Review of a minibinder design against ribosomal protein uS11

The target was small ribosomal subunit protein uS11, with this sequence: MAVAKKRKVKKNIPEGIVYIYSTFNNTIVTISDKQGNVVSWCSAGVLGFKGSRKSTPFAAQNALADAAKKAADCGMRKVEVKVKGPGPGREAALRALVSTGFEVSRIYDVTPVPHNGCKPPKRRRV

The starting minibinder had this sequence: HMKERILKILDEQIDIYYDKISFAIDQAFKYQYDEKKHRELIKELKILVSISNELEEIYDEVEAQ

The predicted pose of the binder on its target:
């Protein structure tokens, strides 16, 4: 007796764009298809990080991993990356993205920066 | 005694690779409109991150002993 699987046909979205937006209080990761339709998103706040912990490298890493998993479930394999905002959350998210197995084809910095003053990243290990 | 020395060496190497990754990211942003240079920088970034991840895995394995 065969057990029928309840299955809904998912869009197969092999290419997309990852947006990493890092603010003082949060890191937000959004993944879209090439037409701009959002496929997945996550933020440090949605994952339950609070206060200053929402802008930490660890929080950014987890937000990226969550959003990337959802996009990978839709068949996504190759991405471009657009990064906006200062600080260690953006590098941590980008590092995590490179580690996810996605083929990263390009990275763009779209931050409107009035001063060219990126501070050295502070490494935090727990 | 040996464990602490190994962990110190690994931590120093991890720090070096963090700096290399940060520089590679800045270079990729700097040359984001130079297709050939940008592609080479992305390849380099992937290699650097892979090495850094392996160093951190080794660090964790040594620490757990």
């Amino acid at each position: 007796m065969a057990v029928a699987k309840k299955r809904k046909v998912k869009k197969n979205i092999p290419e997309g764009i990852v947006y990493i937006y890092s603010t003082f209080n949060n890191t937000i990761v959004t993944i879209s298809d090439k037409q701009g339709n959002v496929v997945s998103w996550c933020s440090a706040g949605v994952l339950g990080f609070k206060g200053s912990r929402k802008s930490t490298p660890f929080a950014a890493q987890n937000a990226l991993a969550d959003a990337a998993k959802k996009a990978a479930d839709c068949g996504m394999r190759k991405v471009e990356v657009k990064v906006k905002g200062p600080g260690p959350g953006r590098e941590a998210a980008l590092r995590a993205l490179v580690s996810t197995g996605f083929e990263v084809s390009r990275i763009y910095d779209v931050t409107p920066v009035p001063h060219n003053g990126c501070k050295p990243p502070k490494r935090r290990r727990v | 005694h040996m464990k602490e020395r190994i962990l110190k060496i690994l931590d120093e190497q991890i720090d070096i690779y963090y700096d290399k990754i940060s520089f590679a990211i800045d270079q990729a942003f700097k040359y984001q409109y130079d297709e050939k240079k940008h592609r080479e920088l992305i390849k380099e970034l992937k290699i650097l991150v892979s090495i850094s991840n392996e160093l951190e895995e080794i660090y964790d394995e040594v620490e757990a002993q």

All structures and outcomes described here were computed, and none reflects a measured affinity.

The first mutant paired Y18→D in the binder's first helix with E54→K in its second. Neither old residue had assignable contacts, because the starting design could not be placed reliably on the target. The pair was predicted to be neutral. The mutant's placement was also uncertain, and the starting design remained the parent sequence.

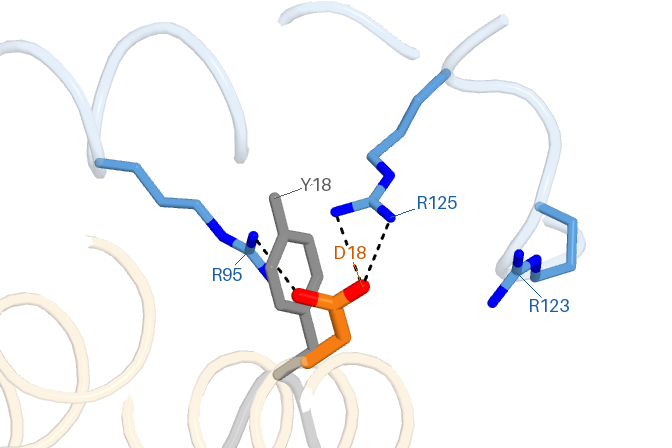
Binder swap Y18→D is shown with target R95, R123 and R125, with the old side chain in gray, the new one in orange and target residues in blue. Dashes in these pictures mark polar contacts in a single prediction; only those that persist from model to model count as bonds in the text.

K46→T/N53→Y changed two polar residues of the second helix, neither with a known partner. These swaps were expected to hurt. No dependable binding mode emerged to explain why, and they were dropped.

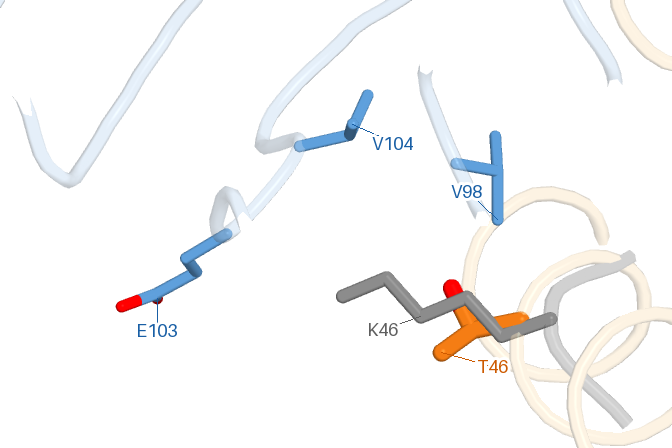
Binder swap K46→T is shown with target V98, E103 and V104.

Also in the second helix, L45→Y/E56→L exchanged a leucine for an aromatic residue and an acid for a hydrophobic one. The result was computed to be unfavorable. The complex was poorly defined both before and after, leaving the cause open.

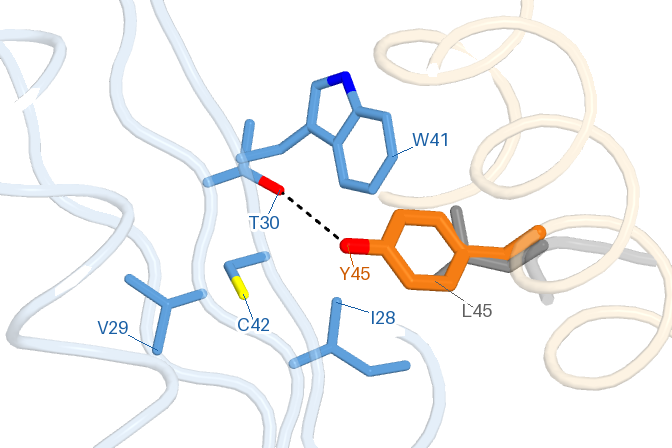
Binder swap L45→Y is shown with target I28, V29, T30, W41 and C42, with the old binder overlaid on the new pose.

I14→Q/F29→H put more polar side chains at two hydrophobic positions of the first helix, whose contacts were unknown. This mutant was predicted to be deleterious. Lost hydrophobic packing could have been responsible, but there was no trustworthy pose to check.

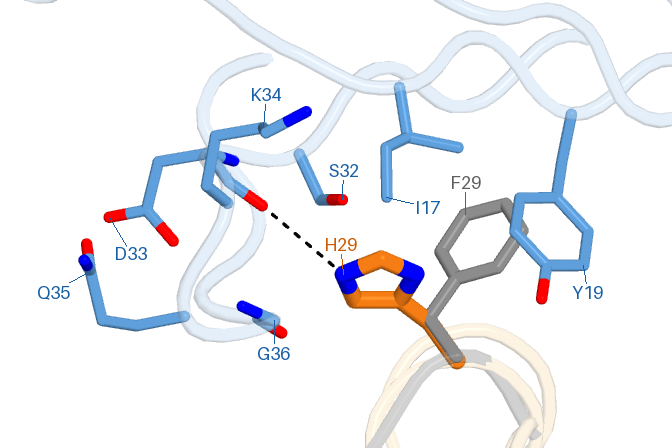
An overlay shows binder swap F29→H with target I17, Y19 and S32 through G36.

K46→M/N53→Y revisited the second helix, this time with methionine at position 46. It was expected to hurt, and again the binder found no clear site. Both mutants containing Y53 fared poorly, though each also lost K46, so the tyrosine could not be blamed alone.

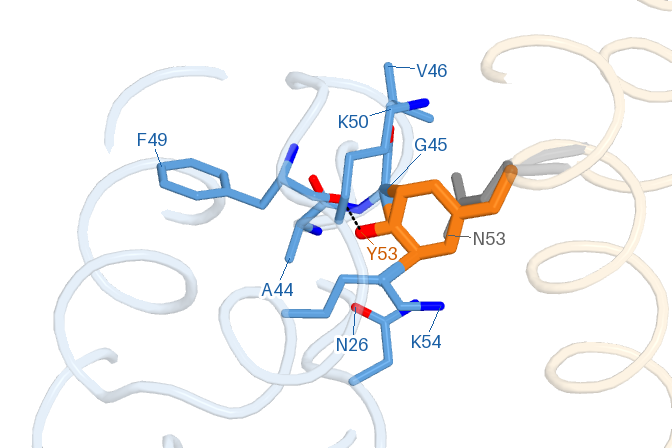
An overlay shows binder swap N53→Y with target residues including N26, V46, F49 and K50.

Y18→D was then made by itself, replacing a tyrosine with no established contacts. The swap was predicted to be neutral. D18 formed a modelled salt bridge with target R95, a natural pairing of opposite charges, but this brought no clear overall gain and the parent sequence kept its tyrosine.

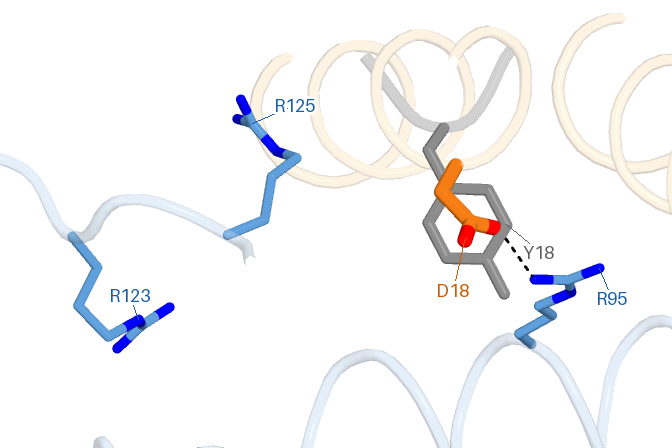
Binder swap Y18→D is shown with target R95, R123 and R125.

In the loop between the binder's helices, Q32→I/Y33→V introduced two branched hydrophobic residues where no contacts had been defined. The combination was computed to be unfavorable. Such residues may have suited the turn poorly, although the uncertain complex offered no evidence.

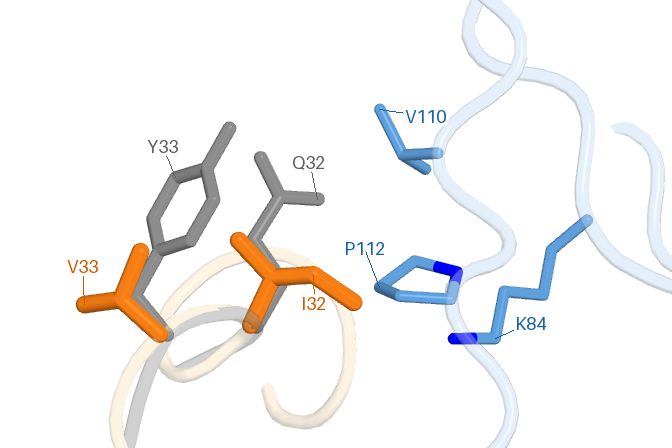
An overlay shows binder swaps Q32→I/Y33→V with target K84, V110 and P112.

F29→K/I42→R replaced a hydrophobic residue on each helix of the still unplaced binder with a positive one. The swaps were predicted to be deleterious. No credible pose resulted, but added positive charge was plausibly a poor match for so basic a target.

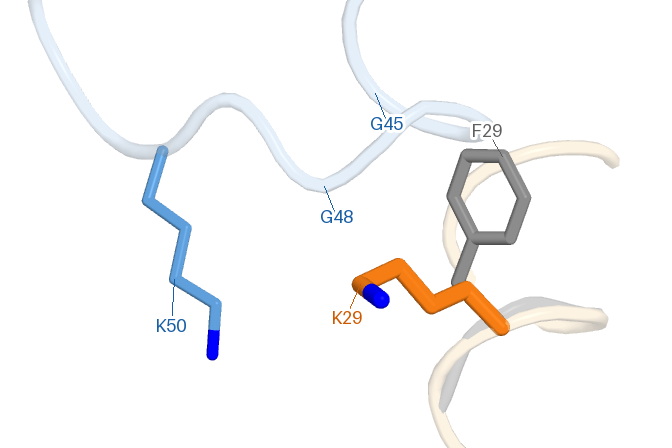
An overlay shows binder swap F29→K with target G45, G48 and K50.

D15→E/F29→E lengthened one acid in the first helix and put another in place of the phenylalanine. This pair was expected to hurt, and the placement stayed unresolved. Every mutant that removed F29 had lost ground, which suggested that the ring mattered, although each carried a second swap.

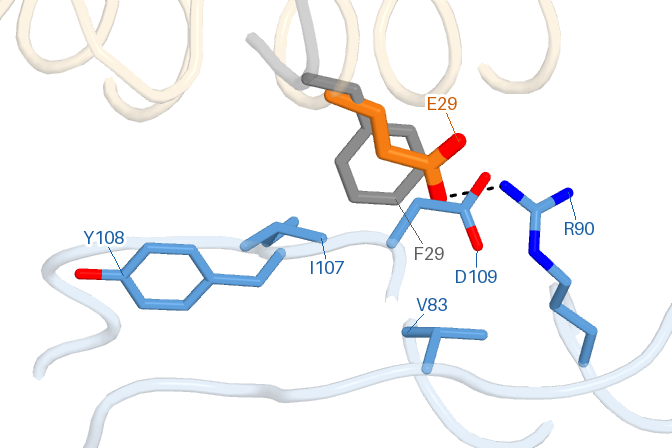
Binder swap F29→E is shown with target V83, R90, I107, Y108 and D109.

H38→Q replaced a histidine early in the second helix, likewise without known partners. This single swap was predicted to be strongly beneficial, and the mutant became the parent sequence. The binder now had a well-defined position, with Q38 hydrogen bonding to target R106 and to the backbone of target I107 while resting against I107. Glutamine's flexible amide can both donate and accept hydrogen bonds, and it probably met this target strand in a way the rigid histidine ring could not.

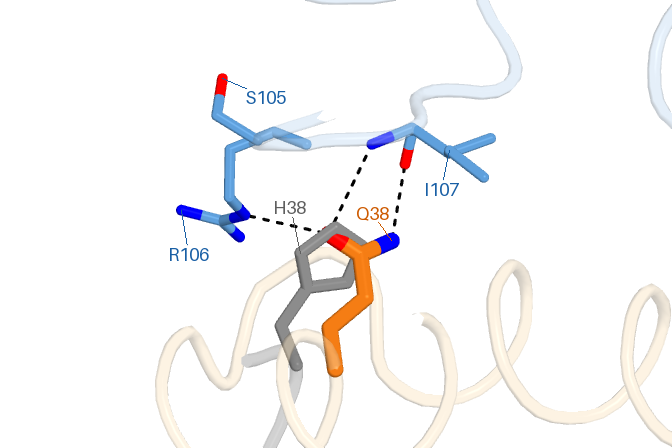
Binder swap H38→Q is shown with target S105, R106 and I107.

I21→E/R39→K altered both helices. Binder I21 had only grazed target R95, and R39 had made marginal contact with target S105. The pair was computed to be favorable and was carried forward. E21 lay against R95 and formed a salt bridge with it, while K39 packed against target R106. Binder S22 and Y18 also gained hydrogen bonds to R95, the latter through backbone. Better engagement of this arginine on the target helix was a likely reason, though the two swaps were not tested separately.

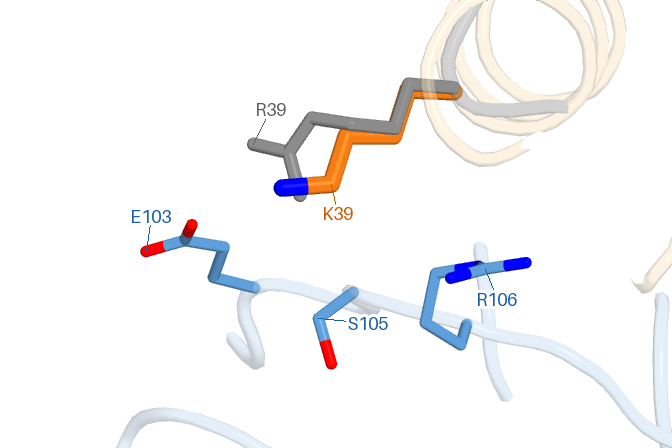
Binder swap R39→K is shown with target E103, S105 and R106.

K46→E/N53→L changed the second helix, where K46 had brushed target V98 and F102 and N53 had hydrogen bonded to target S99. The mutant was predicted to be strongly deleterious. E46 packed against V98, but L53 kept only a faint contact with S99. Leucine's side chain cannot hydrogen bond to a serine hydroxyl, which may explain the loss, although the charge reversal at position 46 could also have contributed.

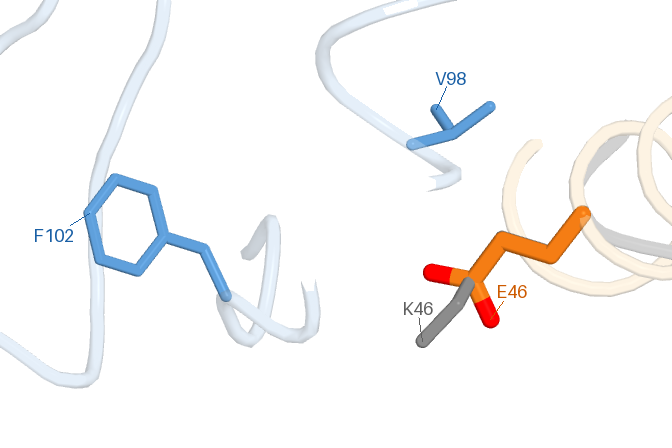
Binder swap K46→E is shown with target V98 and F102.

E21→I/Y33→D restored the original isoleucine and made the loop more acidic. E21 had held target R95 through packing and a salt bridge, whereas Y33 had scarcely reached target R106. Together the swaps were expected to hurt. D33 stayed just as peripheral, but I21 hardly met R95, and the hydrogen bonds from binder Y18 and S22 to that arginine disappeared. This mirrored the earlier gain and supported a role for E21 without isolating it.

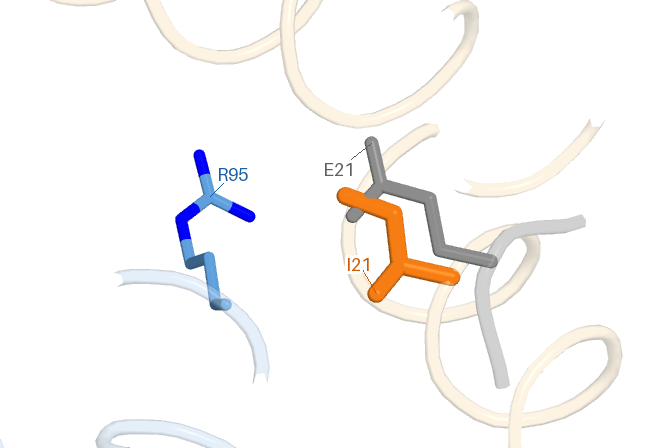
Binder swap E21→I is shown with target R95.

A28→I/E57→K enlarged a first-helix alanine that had lightly touched target I107 and reversed the charge of a second-helix residue with no lasting target contact. The combination was expected to help, and it became the new parent sequence. I28 packed against I107, K57 stayed out of the interface, and binder K39 lost its packing against target R106. The larger hydrophobic side chain probably filled space beside the target strand, though an indirect effect of K57 could not be excluded.

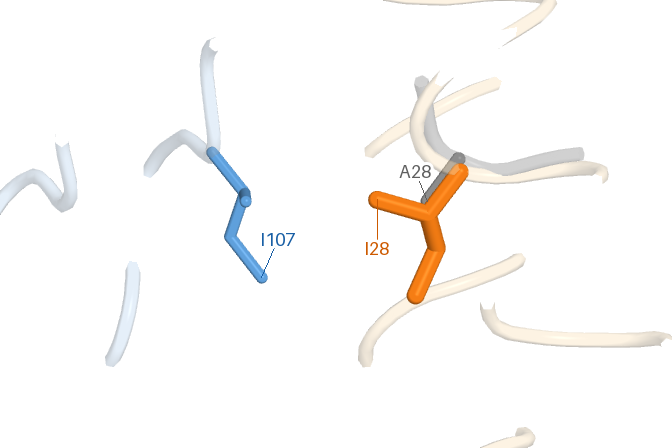
Binder swap A28→I is shown with target I107.

Y18→D/Q32→E added two acids. Y18 had made a backbone hydrogen bond with target R95. In the loop, Q32 had made one with target R106, lain against Y108 and hydrogen bonded to the backbone of D109. The mutant was computed to be unfavorable. All of these contacts persisted, so they did not explain the result. One possibility was repulsion between E32 and target D109, since Y18→D alone had been neutral, albeit in an earlier parent sequence.

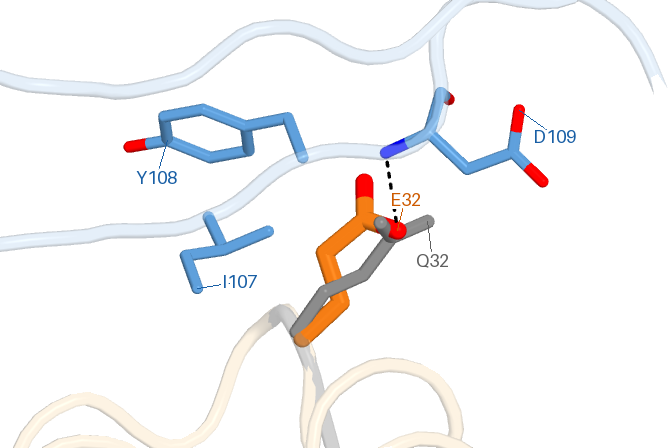
Binder swap Q32→E is shown with target I107, Y108 and D109.

E21→N/Q38→L replaced both the glutamate paired with target R95 and the glutamine bonded to target R106 and I107. These swaps were expected to hurt badly. The binder could no longer be placed with confidence. Asparagine lacks the charge for a salt bridge and leucine lacks a hydrogen-bonding side chain, so the anchors on the target's helix and strand were probably lost together.

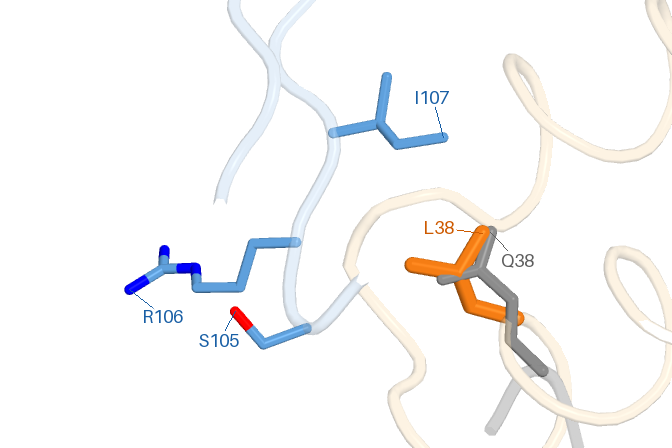
Binder swap Q38→L is shown with target S105, R106 and I107.

F29→W enlarged the aromatic residue near the end of the first helix, which had nestled among target V83, R90, L94, I107, Y108 and D109. On its own, this swap was computed to be highly unfavorable. W29 kept most of those neighbors but lost Y108, and binder I25 no longer packed against target L94. The indole was probably too bulky for a pocket that fitted phenylalanine, disturbing the packing around it.

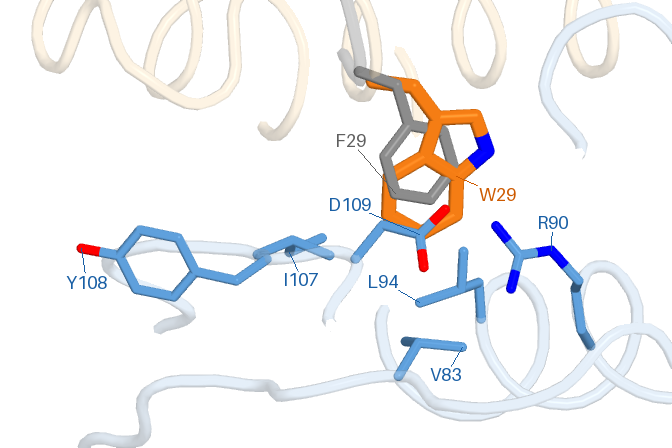
An overlay shows binder swap F29→W with target V83, R90, L94, I107, Y108 and D109.

S50→A removed a hydroxyl from a second-helix residue that had no persistent contact with the target. The change was predicted to be neutral and was not kept. A50 also stayed clear of the target, consistent with a position that contributed little to the interface.

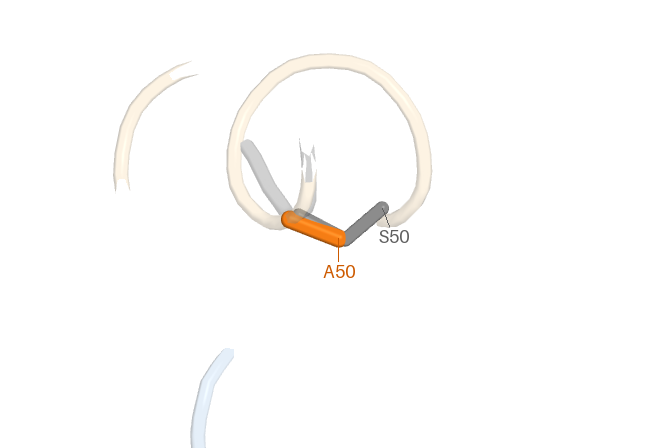
Binder swap S50→A is shown with no target residue near enough to draw.

E21→A/I28→L changed the first-helix residues that had formed the salt bridge with target R95 and packed against target I107. The pair was predicted to be strongly deleterious. A21 and L28 only skimmed their respective partners, and binder Q38 lost its hydrogen bond to target R106 and its packing against I107. New packing of binder Y18 against R95 and binder K46 against target V98 did not compensate. The binder may have shifted away from the target strand, but the effects of the missing charge and the altered branching could not be separated.

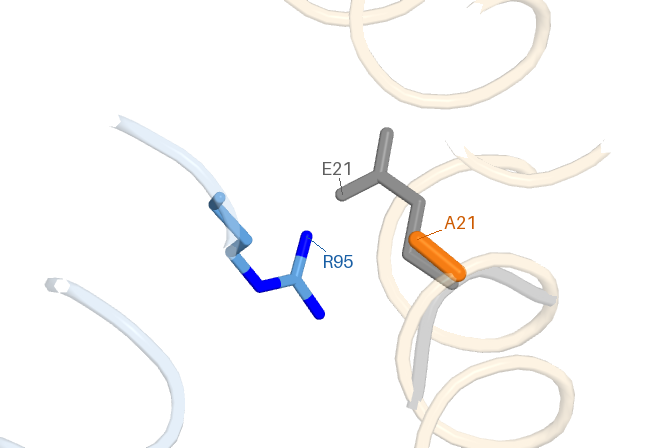
Binder swap E21→A is shown with target R95.

The best design carried I21→E/A28→I/H38→Q/R39→K/E57→K and was computed to be far more favorable than the start. Its sequence was: HMKERILKILDEQIDIYYDKESFAIDQIFKYQYDEKKQKELIKELKILVSISNELEKIYDEVEAQ

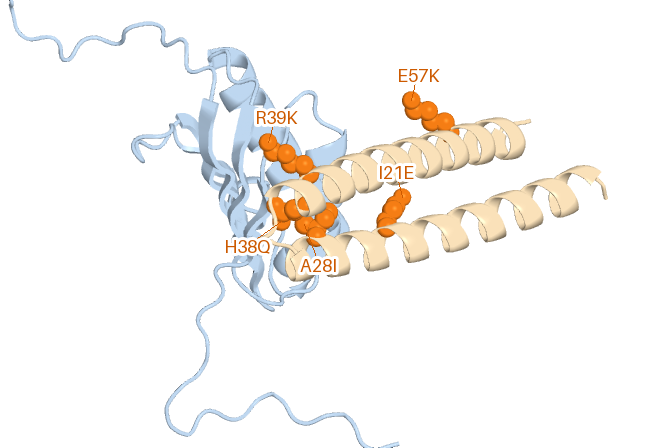
The whole final complex is shown with the target in pale blue, the binder in pale orange and the side chains that differ from the start as orange spheres.

Overall, the predictions favored a binder that spanned the target helix from R90 to S99 and the strand from R106 to D109, with hydrophobic side chains at the center. Binder F29 filled the pocket between them, flanked by I25 against target E91 and L94 and by I28 against target I107. From the second helix, I42 covered target V104 and I107, L45 met V98, and V49 met R95 and V98.

Around that core, the predictions favored matched polar partners. Glutamine at binder position 38, bonding to the target strand, was the only swap shown to help by itself. The best design also had acids at binder positions 21 and 35 for target R95 and R106, a neutral amide at 32 beside target Y108 and D109, and asparagine at 53 for target S99. Binder Y18 kept its backbone hydrogen bond with R95, while S22 bonded to target E91 in the final model. Binder D26 sat close to the like charge of E91, a possible weakness that was never tested.

The predictions argued most directly against tryptophan at binder position 29. With less certainty, because the swaps came in pairs, they also disfavored polar or charged residues at 29, loss of the acid at 21, an acid at 32, and leucine at 28, 38 or 53.